# A nanobody against a Lebetimonas STAS domain protein

A glutamate sits just past the end of a short strand in the target, a STAS domain-containing protein from unclassified Lebetimonas. The starting nanobody's CDR3 loop meets it with hydrogen bonds and a salt bridge. Structures and effects on binding here are computed rather than measured, resting on a prediction model's assessment of the interface.

Target: MGVLKSYTGKKVLIRPQGFLDSQNASLIITPQDINNFINRKIKYVSIDFGKIISVNISGMRFLNDIFERLYKNNIECAIFSANKQIVDISLRIENRYFNIYENEEVEKLFTSEEIITKDIYICCIKFNNF

Starting nanobody: QVQLQESGGGLVQAGGSLRLSCATSTHIWGLQMMAWFRQAPGKEREFVAVLELNRGKTDYANSVKNRFTISRDNAKNTVYLQMNSLKPEDTAVYYCAASPIILSSLEESRFSNWGQGTQVTVSS

Predicted complex (target, then binder):
């Protein structure tokens, strides 16, 4: 499974596809990736779930364990564009270490350094202007 | 399905304060956004305040900025709306709403999890 990773400033965007289980979760973010994120002082790691067909609970829990480690290193984690079934599974994780954004446009609003400094949650999404 | 219960409404004189509470049936970290809306008689529900729970980011309707504060107590699974310097035009039924995801808009039609409301009446 090839997993495209894009670095922009202090943000990493990851675009996996297919099925997520506990074996595949370790391929999305490897131990070497974690070391790279910390050494580069990454602030945000976001995963595009738009091409993830399905997950099981063990896959999401494993991914959440990786997110917890990143959180403890001051790295905020998120997923976006997850389908309803994936959102429902994510709600079963009681100690969740990731944000869930509706889509990539919303994710960008919350992970841009410019947007964060402007407190613009409402000005950008409040009136369906996206 | 998350159940939401508002409390703390009542009658107050203009210039006074109230604190509304929204208790949730689940740990609030299972939600991504909590919001307050209000509805005056004969009007549509309007946005009041929002809290994004993971980062603690907030925003407010212009009509309540610097008077209202949204906050949370994770131990009690409760979100609050502190309302200060109340005016008669703040009279409404106040509703809390929740989302498990961060939404692309804050219109009432985008929220599927609502409380039953609590009345706030501000007299002159």
């Amino acid at each position: 499974m090839g997993v495209l990773k894009s670095y922009t400033g202090k943000k990493v965007l990851i675009r996996p596809q297919g099925f997520l289980d506990s074996q595949n979760a370790s391929l999305i973010i490897t131990p070497q990736d974690i070391n790279n994120f910390i050494n580069r002082k990454i602030k945000y790691v976001s995963i595009d779930f738009g091409k993830i067909i399905s997950v099981n609970i063990s896959g999401m829990r494993f991914l959440n364990d990786i997110f917890e480690r990143l959180y403890k290193n001051n790295i905020e984690c998120a997923i976006f564009s997850a389908n309803k079934q994936i959102v429902d599974i994510s709600l079963r994780i009681e100690n969740r270490y990731f944000n869930i954004y509706e889509n990539e446009e919303v994710e960008k609003l919350f992970t841009s350094e410019e947007i964060i400094t402007k407190d613009i949650y409402i000005c950008c999404i409040k009136f369906n202007n996206f | 399905q998350v159940q939401l219960q508002e409390s703390g409404g009542g009658l107050v004189q203009a210039g006074g304060s109230l604190r509304l509470s929204c208790a949730t049936s689940t740990h609030i970290w299972g939600l991504q956004m909590m919001a307050w809306f209000r509805q005056a008689p004969g009007k549509e529900r309007e946005f009041v305040a929002v809290l994004e729970l993971n980062r603690g980011k907030t925003d407010y309707a212009n009509s309540v900025k610097n008077r209202f504060t949204i906050s949370r107590d994770n131990a009690k699974n409760t979100v609050y709306l502190q309302m200060n310097s109340l005016k008669p035009e703040d009279t409404a039924v106040y509703y809390c709403a929740a989302s498990p995801i961060i939404l692309s808009s804050l219109e009432e039609s985008r929220f599927s999890n609502w409380g039953q409301g609590t009345q706030v009446t501000v007299s002159s």

Numbering is sequential along each chain. Each candidate is compared with the parent sequence, the best design so far. Mutated residues belong to the binder, and their contact partners to the target.

## CDR3 along the target strand

The first candidate has glutamine in place of Trp29, valine in place of Pro100 and isoleucine in place of Leu103. The proline rests on Leu91, while the other two only graze the target. So modified, the binder's predicted affinity falls. No reliable pose emerges to explain why, and the parent stays.

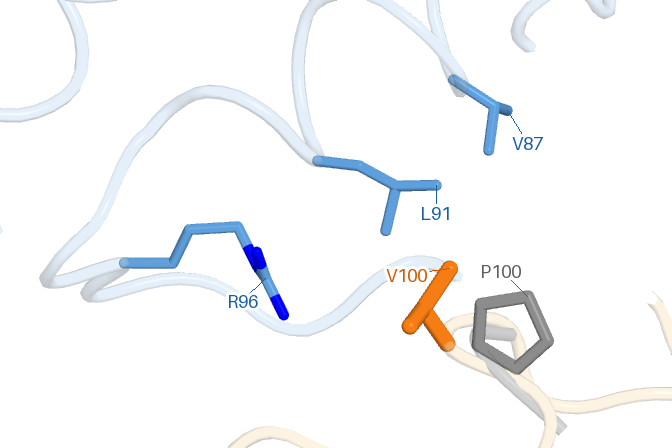
Valine in place of Pro100 near target Val87, Leu91 and Arg96, with the old side chain gray, the new orange and target residues blue. Dashes in these pictures mark polar contacts in a single prediction; the text goes by what most predictions agree on, which may be fewer bonds.

Next comes valine in place of Ile101, which lies against Val87, Ile100 and Glu102. This mutation gives an improved predicted affinity and is carried forward. Valine keeps Val87 and Ile100, though several binder contacts with target Ile122 disappear. A smaller side chain may seat the loop better, but the contacts do not explain the gain.

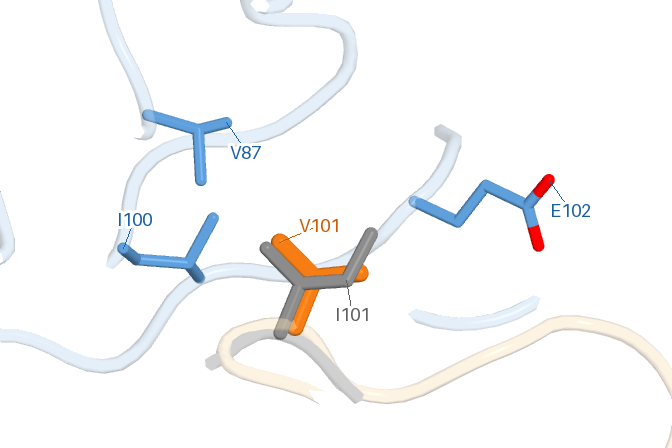
Valine in place of Ile101, with target Val87, Ile100 and Glu102.

Phenylalanine in place of Ile102 accompanies proline in place of Leu103. The isoleucine pairs its backbone with Ile100 and Glu102 and touches Tyr101 and Phe110; the leucine makes little contact. With both applied, predicted binding is enhanced, giving a new parent. Phenylalanine keeps those contacts and adds Asn99 and Tyr121, while proline's backbone hydrogen-bonds to Tyr121. Aromatic packing and a stiffer loop may both help.

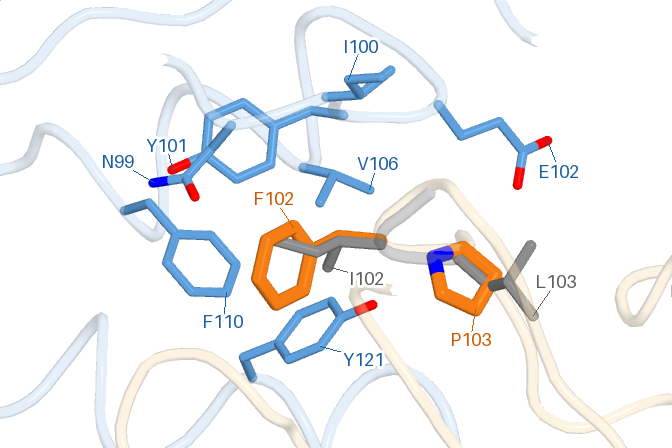
Phenylalanine in place of Ile102 and proline in place of Leu103, with target Tyr101, Phe110 and Tyr121.

Another candidate carries glutamate in place of Gly30, aspartate in place of Ser104 and isoleucine in place of Ser105. Gly30's backbone bonds to Arg96, Ser104 hydrogen-bonds to Glu102, and Ser105 brushes Ile125. For this variant, predicted binding strength shrinks sharply, and it is dropped. There is no dependable pose, though aspartate beside the acidic Glu102 could plausibly be repelled.

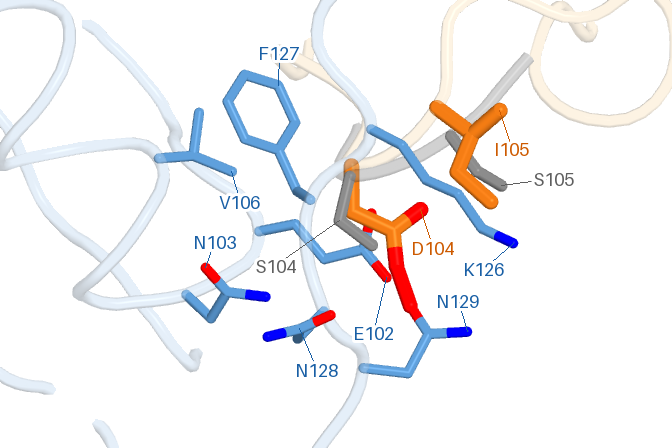
Aspartate in place of Ser104 and isoleucine in place of Ser105, near target Glu102, Asn103 and Lys126.

Methionine in place of His27, which has no lasting contact, comes with phenylalanine in place of Val101, which now touches Val87, Ile100 and Glu102. Per the model, the pair probably lowers affinity greatly, so the parent stands. Methionine stays unengaged and phenylalanine retains only Ile100, suggesting that the ring is too bulky here.

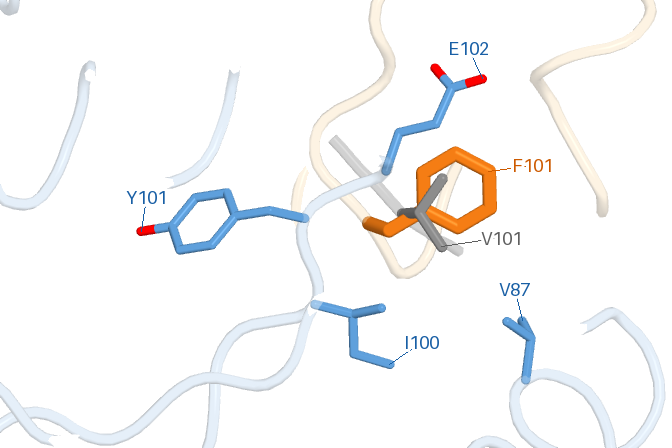
Phenylalanine in place of Val101, with target Val87, Ile100 and Glu102.

## CDR1, CDR2 and the flanks of the strand

Serine in place of Gly30, glycine in place of Arg55 and aspartate in place of Ser105 alter residues that respectively bond to Arg96, lean on Lys118 and skim Ile125. Together they are predicted to impair binding severely and are discarded. Without a credible pose, the cause is unresolved.

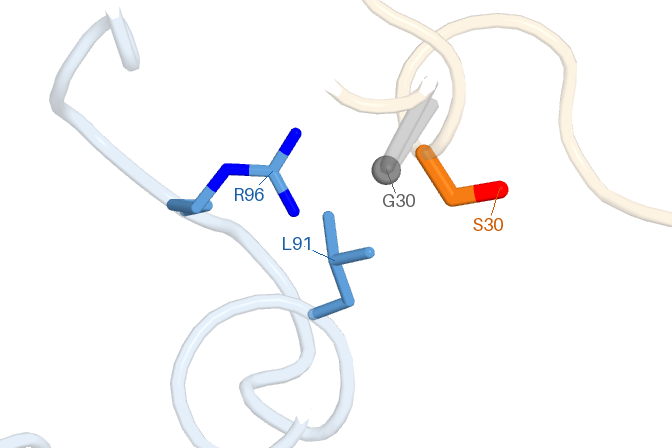
Serine in place of Gly30, near target Leu91 and Arg96.

Asparagine in place of Gly30, the backbone partner of Arg96, is tested alone. With this modification, predicted affinity falls, and glycine stays. The Arg96 bond survives, but binder Phe102 loses target Tyr121, perhaps through a small shift in this parent's fit.

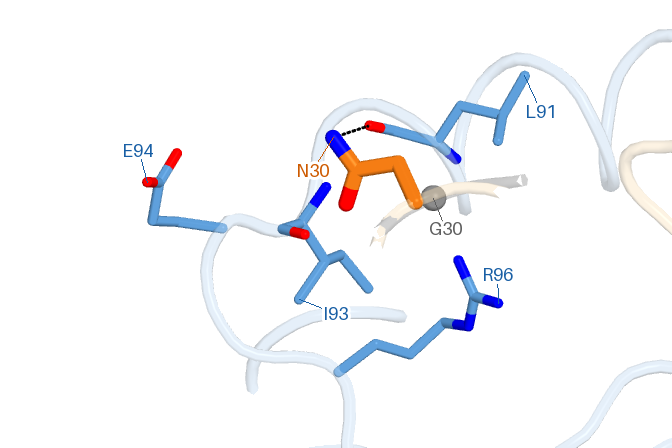
Asparagine in place of Gly30, with target Leu91, Glu94 and Arg96.

Leucine in place of Phe102, which nestles among Asn99, Tyr101, Phe110 and Tyr121, joins proline in place of Ser105, lightly touching Ile125. The pair gives a badly compromised predicted affinity and is set aside. No trustworthy pose results; lost aromatic packing or a constrained backbone could be responsible.

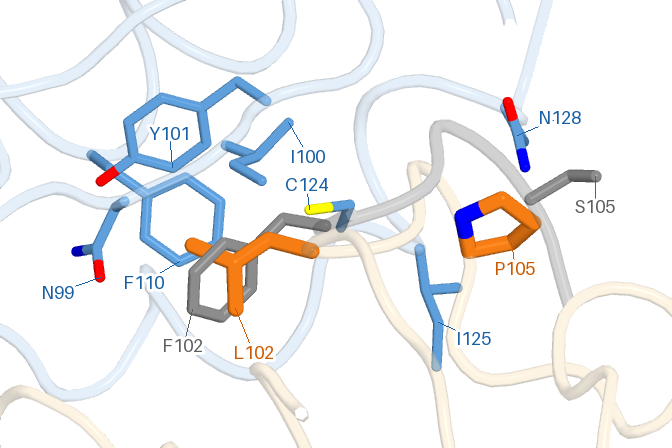
Leucine in place of Phe102 and proline in place of Ser105, near target Tyr101, Phe110 and Ile125.

The next candidate has isoleucine in place of Lys57, isoleucine in place of Pro100 and tryptophan in place of Leu106. The lysine forms a salt bridge with Asp119, the proline touches Val87 and Leu91, and the leucine lies along Ile125 and Lys126, with a backbone bond to Ile125. With these applied, predicted binding is enhanced, and all three carry forward.

Binder Ile57 now meets Phe110, Lys118 and Ile122, and binder Ile100 adds Ser90, Arg96 and the target's Ile100. Binder Trp106 covers Tyr121, Ile122 and Ile125. Broader hydrophobic burial probably outweighs the lost polar contacts, including binder Asn54's bond to Asn99, though no mutation can be credited individually.

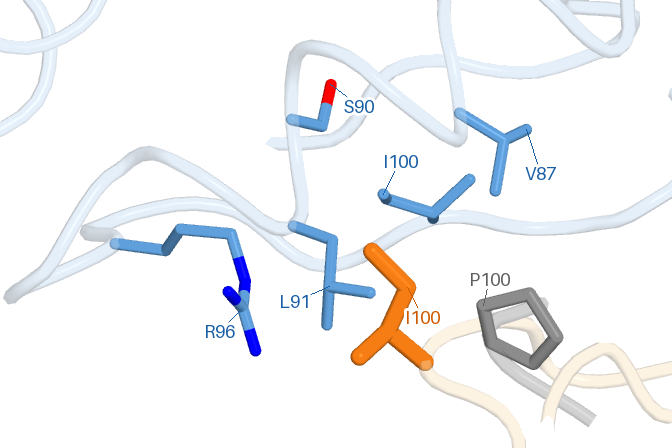
Isoleucine in place of Pro100, with target Val87, Ser90, Leu91, Arg96 and Ile100.

Serine in place of Gly30 and lysine in place of Leu31, both at Arg96, accompany valine in place of Ser104, which bonds to Glu102 and touches Phe130. Predicted binding strength persists at about the same level, and the parent is retained. The Arg96 bond fades, and binder Trp106 loses Ile122. Valine keeps the backbone bond to Glu102 and packs against it, possibly offsetting the missing hydroxyl.

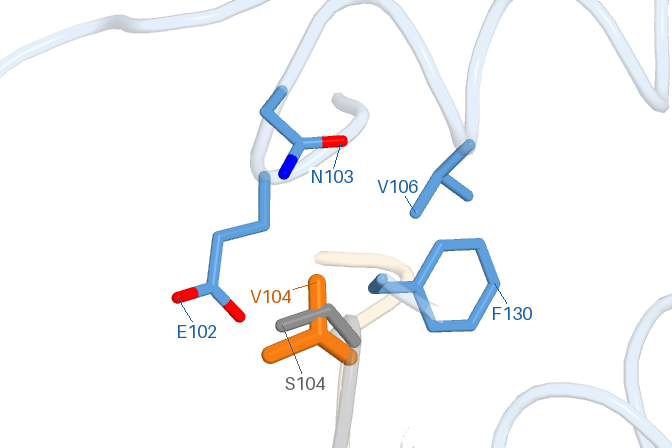
Valine in place of Ser104, with target Glu102 and Phe130.

## Around target Tyr121

Tyrosine in place of Met33 and leucine in place of Phe102 change residues that touch Tyr121, while isoleucine in place of Asn113 changes one grazing Leu91. Per the model, the set probably lowers affinity steeply, and it is not kept. Tyrosine finds no steady partner, isoleucine still only grazes, and leucine holds the backbone pairing but misses Asn99 and Tyr121. Uncovering Tyr121 is a likely cost.

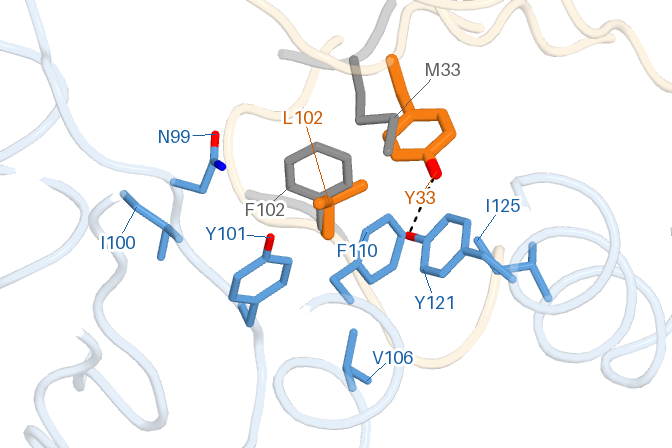
Leucine in place of Phe102 and tyrosine in place of Met33, near target Tyr101, Phe110 and Tyr121.

Glycine in place of Pro103, whose backbone bonds to Tyr121, is a single mutation. It is expected to impair binding heavily, so proline remains. The model finds no convincing pose, perhaps because flexible glycine cannot hold the loop's shape.

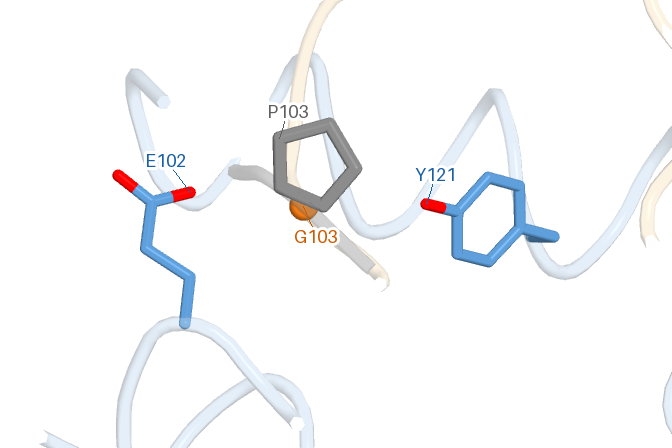
Glycine in place of Pro103, with target Glu102 and Tyr121.

## Loop contacts with target Arg96, Lys118 and Tyr121

Asparagine in place of Gly30 returns, with glycine in place of Arg55 and lysine in place of Arg110. The old residues respectively bond to Arg96, rest on Phe110 and form a salt bridge with Glu102. Through these mutations, predicted affinity rises, and the candidate becomes the parent.

Asparagine keeps the Arg96 bond, glycine's backbone bonds to Lys118, and lysine keeps the salt bridge while packing on Glu102. Binder Lys65 also nears the like-charged target Lys126. Since asparagine alone was unfavorable earlier, the gain may come from its companions or the changed background.

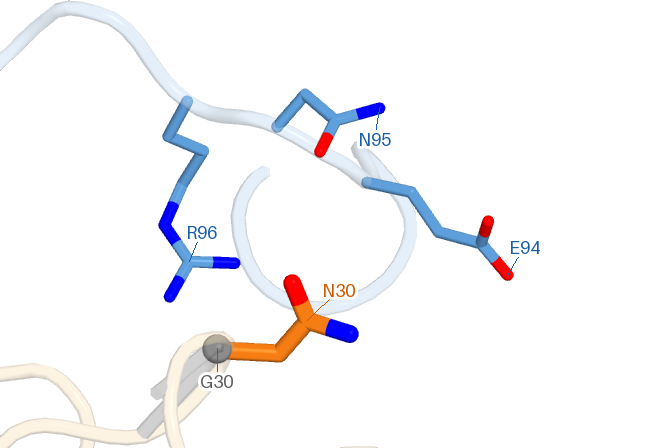
Asparagine in place of Gly30, with target Glu94, Asn95 and Arg96.

Serine in place of Asn30, phenylalanine in place of Leu31 and arginine in place of Ser105 follow. Asn30 bonds to Arg96, Leu31 skims Leu91 and Arg96, and Ser105 skims Glu102 and Ile125. The combination gives a severely compromised predicted affinity and is dropped. Serine keeps the bond, arginine adds nothing, and phenylalanine settles on Leu91 as binder Val2 loses it. These modest changes hardly explain the decline.

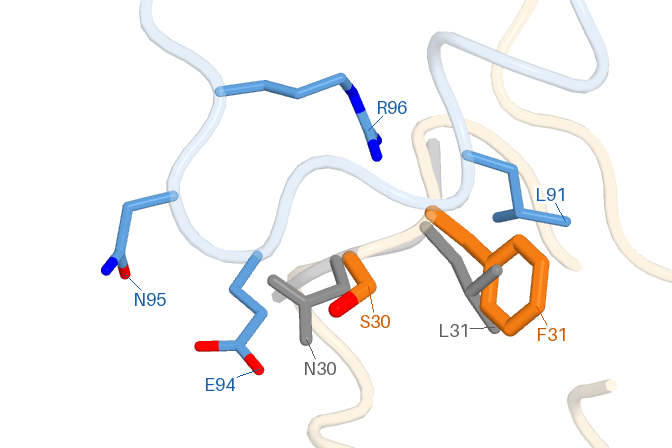
Serine in place of Asn30 and phenylalanine in place of Leu31, with target Leu91 and Arg96.

Tyrosine in place of the lightly engaged Leu31 comes with threonine in place of Asp59, which touches Ile122 and forms a salt bridge with Lys126. With both applied, predicted binding is greatly reduced, and the parent stays. The pose shifts and neither new residue holds a contact; binder Gly55 loses Lys118, and binder Trp106 loses Tyr121. Removing the salt bridge may contribute.

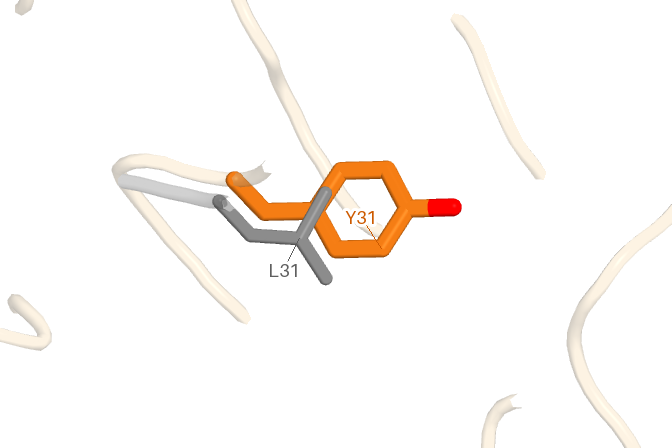
Tyrosine in place of Leu31, with the old binder laid onto the new pose and no target residue close enough to draw.

Proline in place of Gly55, phenylalanine in place of Pro103 and histidine in place of Asn113 change the backbone partners of Lys118 and Tyr121 and a residue brushing Leu91. For this variant, predicted binding strength shrinks drastically, and it is discarded. No reliable pose is found, though moving prolines could reshape both loops.

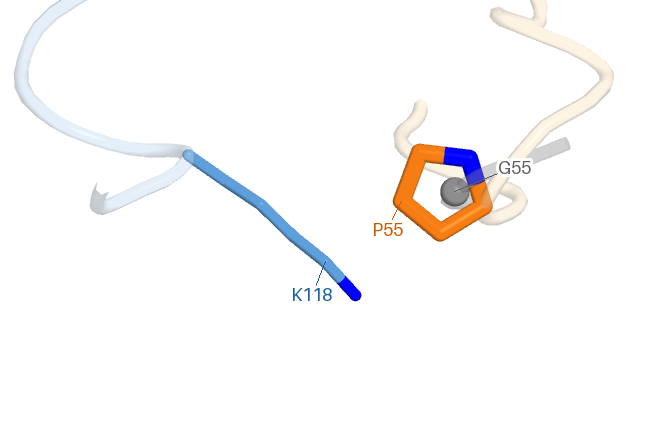
Proline in place of Gly55 near target Lys118, with the variant laid onto the parent's pose.

Isoleucine in place of Pro103 alters only that backbone partner of Tyr121. Per the model, it probably lowers affinity sharply, so proline stays. Again there is no dependable pose. With glycine also faring poorly, proline's ring constraint seems to matter more than side-chain size.

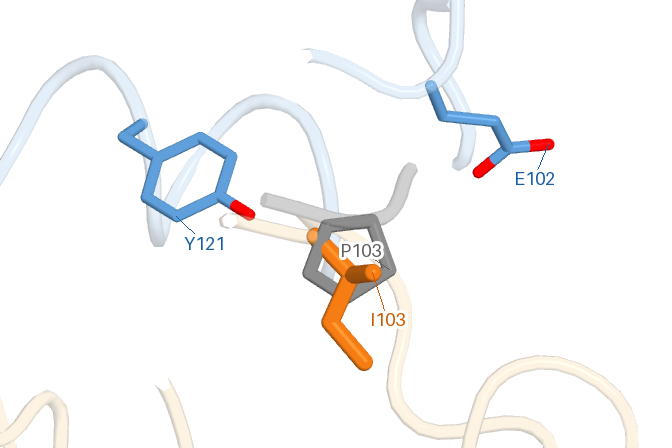
Isoleucine in place of Pro103 near target Glu102 and Tyr121, with the variant laid onto the parent's pose.

## What the target asks of a binder

The best design is the parent that acquired Asn30, Gly55 and Lys110. It is predicted to bind far better than the start, with a confidently modelled interface.

Final nanobody: QVQLQESGGGLVQAGGSLRLSCATSTHIWNLQMMAWFRQAPGKEREFVAVLELNGGITDYANSVKNRFTISRDNAKNTVYLQMNSLKPEDTAVYYCAASIVFPSSWEESKFSNWGQGTQVTVSS

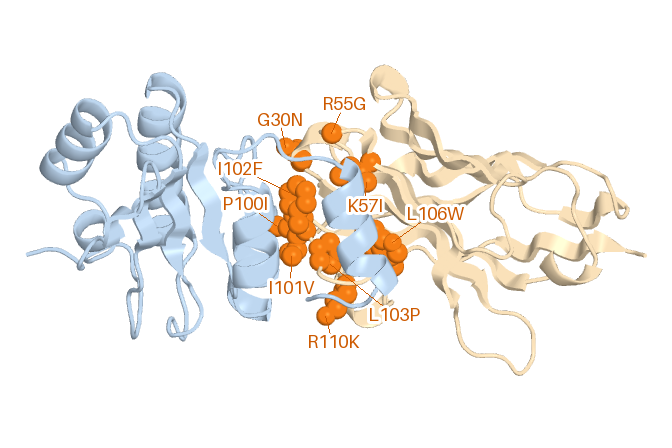
The whole final complex, with the target pale blue, the binder pale orange and side chains that differ from the start as orange spheres.

The predictions favor a CDR3 that pairs its backbone with target Ile100 and Glu102. On the binder, they favor isoleucine at 100 against target Val87 and Leu91, compact valine at 101, an aromatic ring at 102 and rigid proline at 103. Hydrophobic binder residues Met33, Ile57 and Trp106 cover the helix bearing target Tyr121 and Ile122. Around this core, binder Lys110 and Asp59 complement target Glu102 and Lys126, while the backbones of binder residues 30 and 55 reach target Arg96 and Lys118.

The clearest thing to avoid is replacing binder Pro103. Combined mutations also argue, less certainly, against bulk at binder position 101, leucine at 102, an acid at 104, aromatics at 31, and changing Ser105 or Asp59.